Scientist: The target is Lysin, with this sequence: MKKLILGLCLMFTAHLSYAVDCPELSISQKVNMLKAYQYGENNMGKGWGITLAAIALQESELGLKVENKKTHDYGIFQNHLKTVVKRNKISPNVAKKKLLKDFDYAAKETHKELEFWTKVHGQPKSKKTLQKVLASYNAGYSYKIPKAKKYSQDVYNNMKVIAQCEFATNISKVNHEKIKKV

The starting binder is an antibody Fv: VH: QVQLQQSGPRLVRPSQTLSLTCAISGDSISSENASWSWIRQSPSRGLEWLGRTYFLISWRNDYAVSVKSRITVNPDTSRNQFTLQLNSVTPEDTALYYCARSYHNDDTDQPVIDYWGQGTLVTVSS VL: QSALTQPASVSGSPGQSITISCTGTSSDVRFGRYVSWYQQHPDKAPKVLLYEVSKRASGVSSRFSGSKSGNTASLTISGLQAEDQADYHCSSLDRENFVVFGGGTKLTVL

The predicted pose of the binder on its target:
Amino acid sequence: MKKLILGLCLMFTAHLSYAVDCPELSISQKVNMLKAYQYGENNMGKGWGITLAAIALQESELGLKVENKKTHDYGIFQNHLKTVVKRNKISPNVAKKKLLKDFDYAAKETHKELEFWTKVHGQPKSKKTLQKVLASYNAGYSYKIPKAKKYSQDVYNNMKVIAQCEFATNISKVNHEKIKKV
Amino acid sequence: QVQLQQSGPRLVRPSQTLSLTCAISGDSISSENASWSWIRQSPSRGLEWLGRTYFLISWRNDYAVSVKSRITVNPDTSRNQFTLQLNSVTPEDTALYYCARSYHNDDTDQPVIDYWGQGTLVTVSS
Amino acid sequence: QSALTQPASVSGSPGQSITISCTGTSSDVRFGRYVSWYQQHPDKAPKVLLYEVSKRASGVSSRFSGSKSGNTASLTISGLQAEDQADYHCSSLDRENFVVFGGGTKLTVL
């Protein structure tokens, strides 16, 4: 009787356990996820916090891999150096340092890039439009190539993980207490 | 077969909050290609779309400019329903209120309002 | 004022074909392939007839057809029947992808 009840609960739990496995993040990754989430919600609109956090996870593992010297992409969001230099009329060395060391600067450049692509593809009110915007963040107008499509799907999956694991809610609690102590 | 069942008070005093509930059967409120709207109808304004909630990775809202300072549309996933709250109502808010589902095909951008609730006539009066 | 203009009323006799127009008069409306039509009988909720200009919703008779020319979409009802007497609403999207409705057309079957 006990084993049968446990077996039924396990089968029912197995059906419900289609939820995403939640990866373990370091304290620094959790802080960066919260910063990305807060920037997106405060500056880009409801739902963009999850998207921005998912991009940061994909691009740099939330700050663990911030330099790509082959492609010249830098910082938590892997901003393209040449684009930042041209947009802001600053030297490459100044731009690179800001992208690596100044979170708000990097987030603002990513915001400008995403804002451009939402103007191109429309406001992302459907999965299809959102994935076009994300694919263009990776590959610009070449958003239909297989690499860009894979990127958009990977970011979309990261968004599902972040939302289902409640990283933003849990990170908010942890960061509030850490900020109080610092 | 999707069905939308409305409930809520039919008389609301000016300055109070109009609250309506829409219960969904035959579909999940979390369906990725669906959005859940409130629409009202009056002789003077005809059909007027008020706002929606929808799940795209996370819950999102869109509100008509005419009401966005006063409206909230909330999902309740545990009860498979969504609500309308319209604050600070006036007699101009007297209307027949509908909840509705819009389907958003992956192959097109156009929402289709394919299921409507039965309607609730709400009177705003002292 | 509505961004979508419909005639206030139209009428026809049983067996005839009638056409109801819907004209986009604002550059803020994403007209064209974003046109839908809704039928509403008295004291009933609207129900979708057509979407994407000409596609019929499930269960809708082939007597209902849609077309577009320039900024004007048309709903045509062939073989008019007494039960076709209703209000007809066209709908589209604005630039923000928000739903907008025409003013509605009352169809009288004589």
């Amino acid at each position: 009787m006990k084993k049968l009840i446990l077996g039924l609960c396990l089968m029912f739990t197995a059906h419900l356990s289609y939820a995403v496995d939640c990866p373990e993040l370091s304290i620094s990754q959790k802080v960066n996820m919260l910063k990305a989430y807060q920037y997106g919600e405060n500056n880009m609109g409801k739902g963009w916090g999850i998207t921005l956090a998912a991009i940061a996870l994909q691009e740099s593992e939330l700050g663990l891999k911030v330099e790509n010297k082959k492609t010249h992409d830098y910082g938590i969001f892997q901003n393209h150096l040449k684009t930042v230099v041209k947009r802001n009329k600053i030297s490459p060395n100044v731009a690179k340092k800001k992208l690596l060391k100044d979170f708000d600067y990097a987030a603002k450049e990513t915001h400008k890039e995403l804002e451009f692509w939402t103007k191109v593809h429309g406001q992302p009110k459907s999965k299809k439009t959102l994935q076009k915007v994300l694919a263009s963040y990776n590959a610009g107008y070449s958003y239909k190539i297989p690499k860009a499509k894979k990127y958009s799907q990977d970011v979309y999956n990261n968004m599902k993980v972040i939302a289902q694991c409640e990283f933003a809610t849990n990170i908010s609690k942890v960061n509030h207490e850490k900020i109080k102590k610092v | 077969q999707v069905q939308l069942q409305q409930s809520g008070p039919r008389l609301v005093r000016p300055s109070q909050t109009l609250s309506l509930t829409c219960a969904i059967s035959g579909d999940s409120i979390s369906s990725e290609n669906a959005s859940w709207s409130w629409i009202r109808q009056s002789p003077s304004r005809g059909l007027e779309w008020l706002g929606r909630t929808y799940f795209l990775i996370s819950w999102r809202n869109d509100y008509a400019v005419s009401v966005k300072s006063r409206i909230t549309v909330n999902p309740d996933t545990s009860r498979n329903q969504f609500t309308l709250q319209l604050n600070s109502v006036t007699p101009e808010d007297t209307a027949l209120y509908y909840c509705a589902r819009s389907y958003h095909n992956d192959d097109t951008d156009q929402p289709v309002i394919d299921y409507w609730g039965q309607g609730t006539l709400v009177t705003v009066s002292s | 004022q509505s961004a979508l203009t419909q005639p206030a009323s139209v009428s026809g006799s049983p067996g005839q074909s009638i056409t109801i127009s819907c004209t986009g008069t604002s550059s803020d409306v994403r007209f064209g392939r974003y046109v839908s039509w809704y039928q509403q009988h008295p004291d009933k909720a609207p129900k979708v007839l057509l979407y994407e200009v000409s596609k019929r919703a499930s269960g809708v008779s082939s007597r209902f057809s849609g077309s577009k020319s320039g900024n004007t979409a048309s709903l045509t009802i062939s073989g008019l029947q007494a039960e076709d007497q209703a209000d007809y609403h066209c709908s589209s999207l604005d630039r923000e992808n928000f739903v907008v409705f025409g003013g509605g057309t009352k169809l009288t079957v004589l």

How does it sit on the target?

Colleague: The predictions cannot place it reliably, so there are no trustworthy starting contacts. All structures and binding effects here come from computation rather than measurement. HC and LC mark the antibody's heavy and light chains, each numbered sequentially. We compare every mutant with the baseline, meaning the best design so far.

Scientist: What happens with HC L56W together with LC F98E?

Colleague: The predicted effect is negative. HC Leu56 in CDR-H2 becomes a much larger aromatic residue, while LC Phe98 in CDR-L3 trades its ring for an acid. Neither design has a dependable pose, and the loss cannot be assigned to either replacement alone.

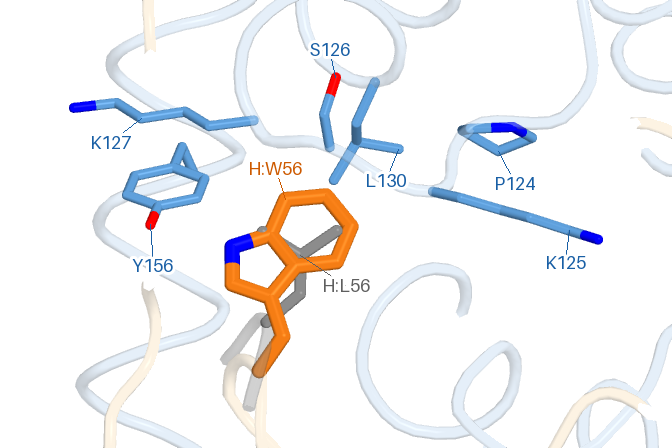
HC L56W is shown with target Lys127, Leu130 and Tyr156, with the old side chain gray, the new one orange and target residues blue. Each close-up shows one of several predicted models, with close polar atoms joined by dashes; some don't hold up in repeat predictions, and the text doesn't count them.

Scientist: How about HC E32R?

Colleague: Computed binding goes down. This reverses a charge in CDR-H1, replacing glutamate with the longer, positive arginine. Lysin is rich in lysine, so an acid may suit it better, but that is an inference without a settled pose to support it. HC Glu32 stays.

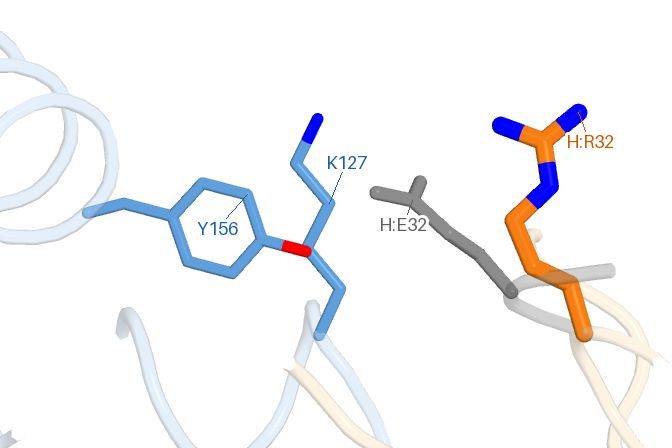
HC E32R is shown with target Lys127 and Tyr156.

Scientist: What does HC I57G do?

Colleague: It is expected to hurt. Glycine removes a branched hydrophobic side chain from CDR-H2 and loosens the backbone. Either change could matter, but the antibody's placement remains too uncertain to say.

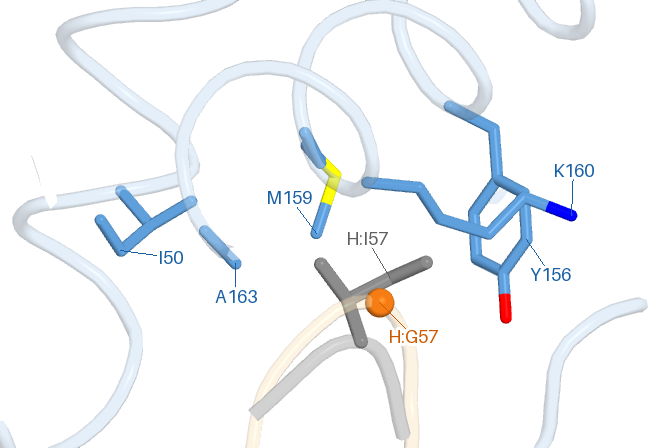
HC I57G is shown with target Tyr156, Met159 and Lys160.

Scientist: And HC L56F combined with HC R60K?

Colleague: That pair is predicted to destabilize the complex. Both CDR-H2 replacements look fairly conservative: phenylalanine remains hydrophobic, and lysine remains positive. They do alter shape and hydrogen-bonding capacity, though no reliable contacts show which difference counts.

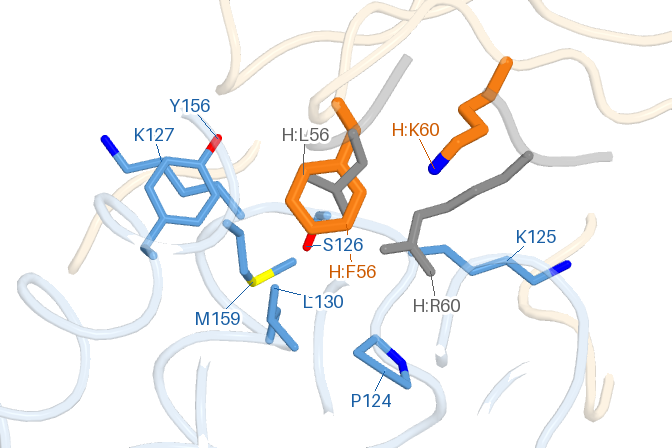
HC L56F and HC R60K are shown with target Lys125, Lys127, Leu130 and Tyr156.

Scientist: How does HC I57W fare?

Colleague: Its predicted effect is negative, and the pose is still unresolved. Since both glycine and tryptophan fall short of HC Ile57, I would infer that this position prefers a side chain of intermediate size.

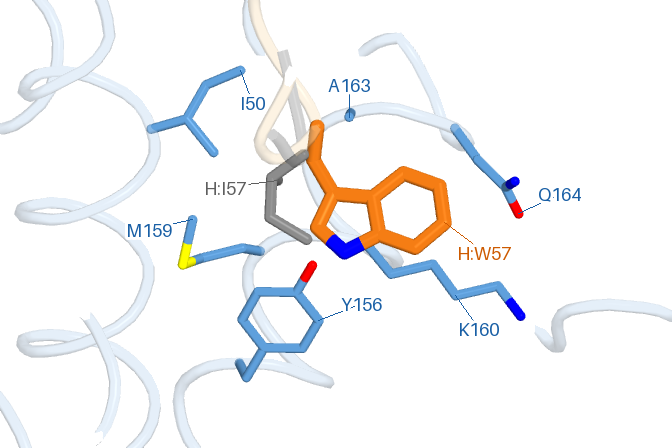
HC I57W is shown with target Ile50, Tyr156, Met159 and Lys160.

Scientist: Suppose HC L56F comes with HC R60Y?

Colleague: Computed binding goes down. This mutant adds aromatic rings to CDR-H2 and removes a positive charge, without settling into a credible position. Both mutants containing HC Phe56 lose ground, but both also give up HC Arg60, so we cannot single out the phenylalanine.

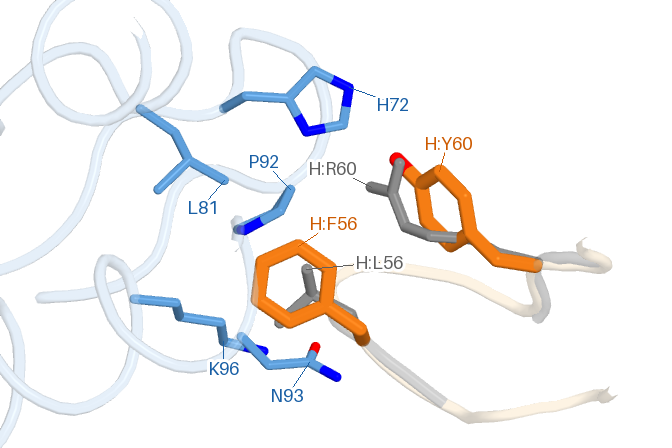
HC L56F and HC R60Y are shown with target His72, Leu81 and Lys96, with the old binder laid onto the new pose.

Scientist: What about HC L56D by itself?

Colleague: It is predicted to destabilize the complex. Here the position is tested alone, with a short, charged side chain replacing a hydrophobic one. Aspartate is costly to bury, so HC Leu56 may be useful as a nonpolar surface, although there are no firm contacts to check that against.

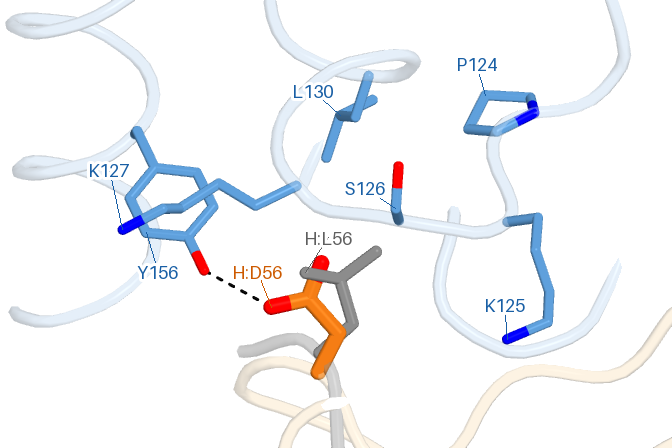
HC L56D is shown with target Ser126, Lys127, Leu130 and Tyr156.

Scientist: And HC I57E?

Colleague: That replacement is expected to hurt, and it leaves the placement uncertain. Isoleucine now outranks a tiny residue, a bulky aromatic and an acid. A preference for a medium-sized hydrophobic side chain would fit all three comparisons.

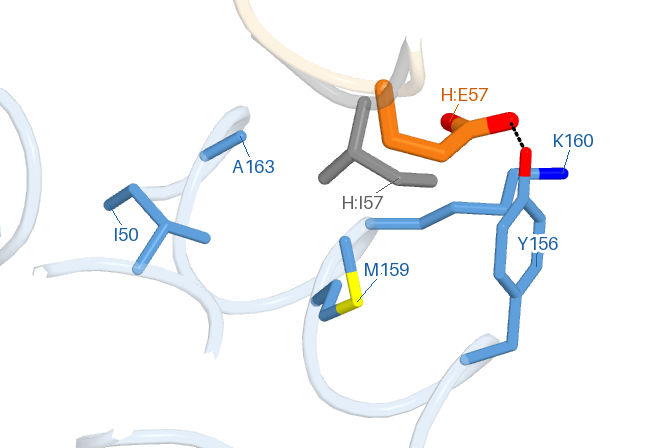
HC I57E is shown with target Tyr156, Met159, Lys160 and Ala163.

Scientist: What comes of HC N61D plus HC D106W?

Colleague: The predicted effect is negative. CDR-H2 gains an acid, while CDR-H3 loses one in exchange for a large ring system. Without a trustworthy pose, contacts cannot explain the result. The starting design remains the baseline.

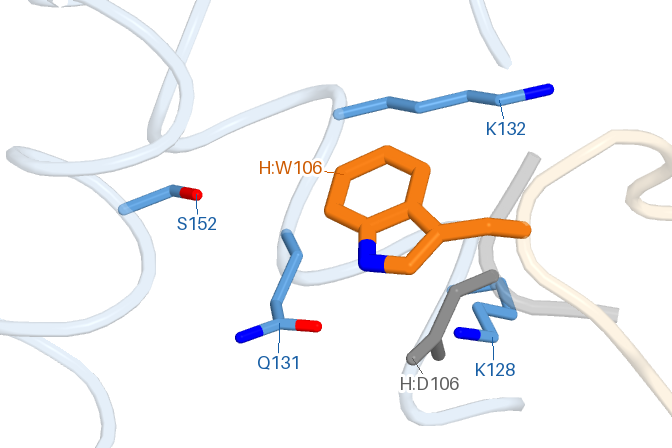
HC D106W is shown with target Lys128, Gln131 and Lys132, with the old binder laid onto the new pose.

Scientist: What does HC N105G do?

Colleague: Computed binding goes up sharply, and this mutant becomes the baseline. The antibody now has a defined pose, in which HC Gly105 in CDR-H3 only grazes target Lys128. So faint a contact does not explain so large a gain. Glycine can adopt backbone shapes that are difficult for other residues, and it takes up very little room. It may therefore let the loop fit against the target, or remove an obstruction caused by the asparagine.

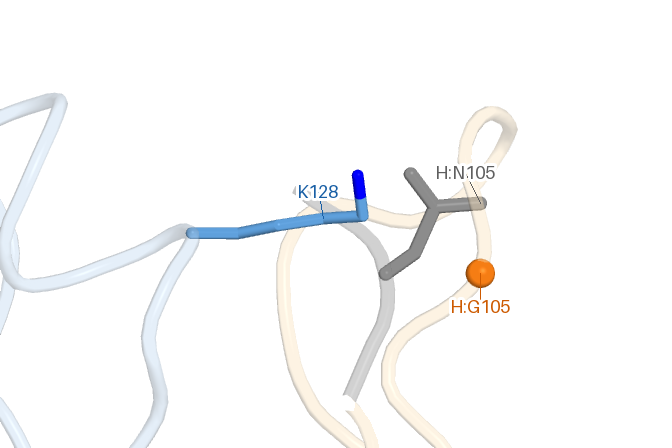
HC N105G is shown with target Lys128, with the old binder laid onto the new pose.

Scientist: On that baseline, how does LC N97D fare?

Colleague: The modelled interface improves. LC Asn97 in CDR-L3 hydrogen-bonds to the backbone of target Gln123. Aspartate keeps that bond and also rests against Gly122 and Gln123 in the target's loop. Elsewhere, HC Leu56 loses its packing against target Tyr156. The closer fit in CDR-L3 may outweigh that loss, perhaps aided by a negative charge near a lysine-rich stretch. LC Asp97 joins HC Gly105 in the baseline.

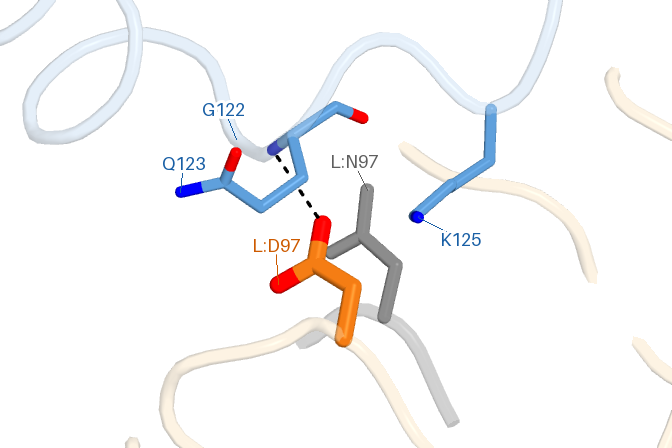
LC N97D is shown with target Gly122, Gln123 and Lys125.

Scientist: What about HC D109M?

Colleague: It is predicted to destabilize the complex. HC Asp109 in CDR-H3 forms a salt bridge with Lys132 on a target helix. Methionine has no charge to offer and merely brushes that lysine, while HC Arg52 also stops packing against target Lys125. The lost charge pair is a likely cause, and the baseline keeps its aspartate.

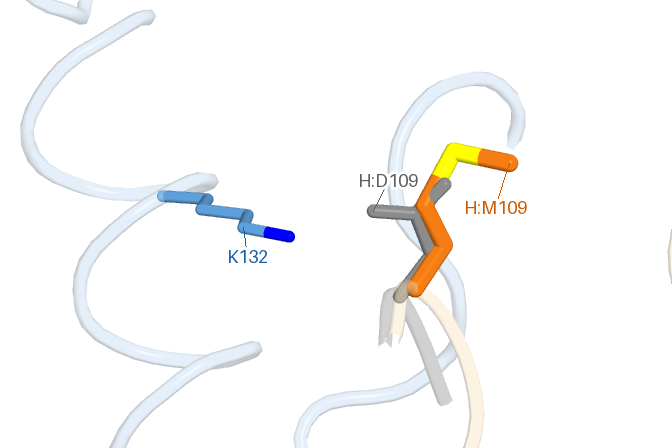
HC D109M is shown with target Lys132.

Scientist: And HC N33D together with LC D97E?

Colleague: The predicted effect is positive, and both replacements carry forward. In CDR-H1, HC Asn33 hydrogen-bonds to the backbone of target Lys127 and Lys128 and lies against Lys128. Aspartate keeps the packing but exchanges those bonds for a salt bridge with Lys128. Meanwhile, LC Glu97 preserves the contacts of LC Asp97, and its longer side chain also reaches target Lys125. Both changes plausibly suit a positive surface, but their contributions cannot be separated.

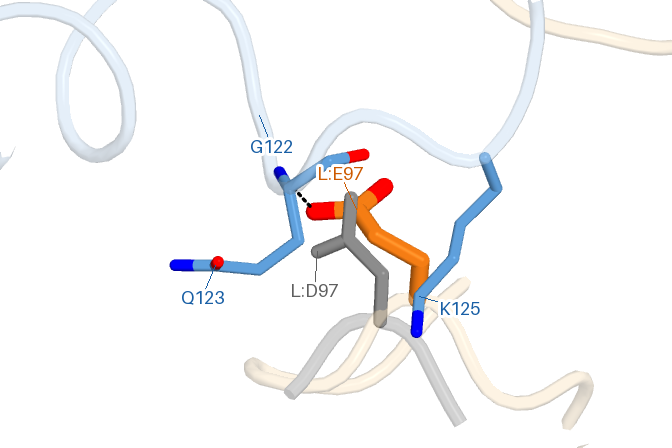
LC D97E is shown with target Gly122, Gln123 and Lys125.

Scientist: What happens with HC R52W?

Colleague: The modelled interface deteriorates badly, so the baseline stands. HC Arg52 in CDR-H2 lies against target Lys125 despite their like charges. Tryptophan removes that repulsion but hardly reaches the lysine. The changes also spread: HC Asp33 loses its salt bridge to target Lys128, and HC His104 loses its hydrogen bond to target Ser126 and its backbone hydrogen bond with Lys128. A new backbone hydrogen bond between HC Asp106 and that same lysine apparently fails to compensate. I would infer that the rigid, bulky ring disturbs how the neighboring loops sit.

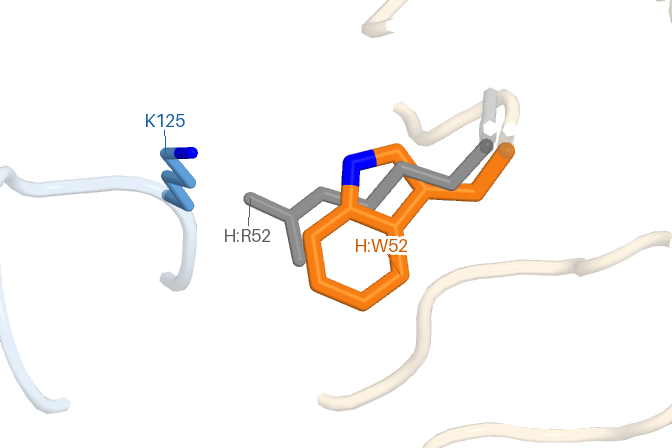
HC R52W is shown with target Lys125.

Scientist: Which design is best overall?

Colleague: It is the one carrying HC N33D, HC N105G and LC N97E relative to the start. Its predicted binding is far better, and its interface is modelled with confidence. Its sequence is: VH: QVQLQQSGPRLVRPSQTLSLTCAISGDSISSEDASWSWIRQSPSRGLEWLGRTYFLISWRNDYAVSVKSRITVNPDTSRNQFTLQLNSVTPEDTALYYCARSYHGDDTDQPVIDYWGQGTLVTVSS VL: QSALTQPASVSGSPGQSITISCTGTSSDVRFGRYVSWYQQHPDKAPKVLLYEVSKRASGVSSRFSGSKSGNTASLTISGLQAEDQADYHCSSLDREEFVVFGGGTKLTVL

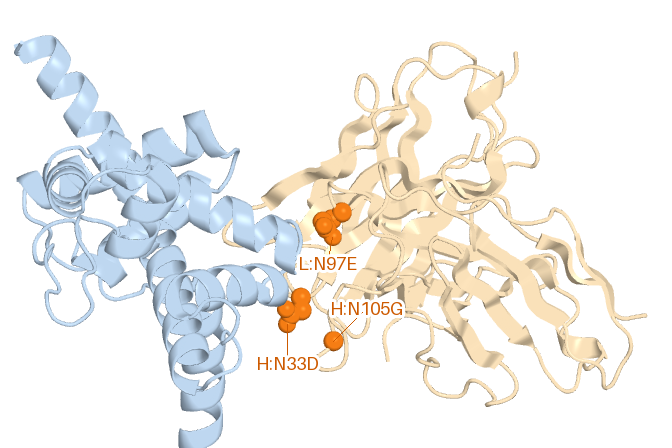
The whole final complex is shown with the target pale blue, the binder pale orange and the side chains from HC N33D, HC N105G and LC N97E as orange spheres.

Scientist: So what does this target want from a binder?

Colleague: The predictions favor acids positioned to meet its lysines. In the best design, salt bridges join HC Glu32 to target Lys127, HC Asp33 and HC Asp106 to target Lys128, HC Asp109 to target Lys132, and the framework residue HC Asp62 to target Lys125. Hydrogen bonds accompany them, from HC Glu32 to target Tyr156, HC His104 to target Ser126, and LC Glu97 to the backbone of target Gln123.

Against the helices, they favor medium-sized hydrophobic side chains. HC Leu56 nestles against target residues including Leu130 and, once again, Tyr156, while HC Ile57 covers target Tyr156, Met159 and Lys160. They also favor glycine at HC position 105, probably for the loop's shape, and keeping HC Arg52, which joins HC Tyr54 against target Lys125.

They argue against reversing the charge of HC Glu32, replacing HC Asp109 with a nonpolar residue, putting tryptophan in place of HC Arg52, or greatly shrinking or enlarging HC Ile57. Even on this lysine-rich target, acids are expected to hurt at HC positions 56 and 57, where the predictions favor hydrophobic packing.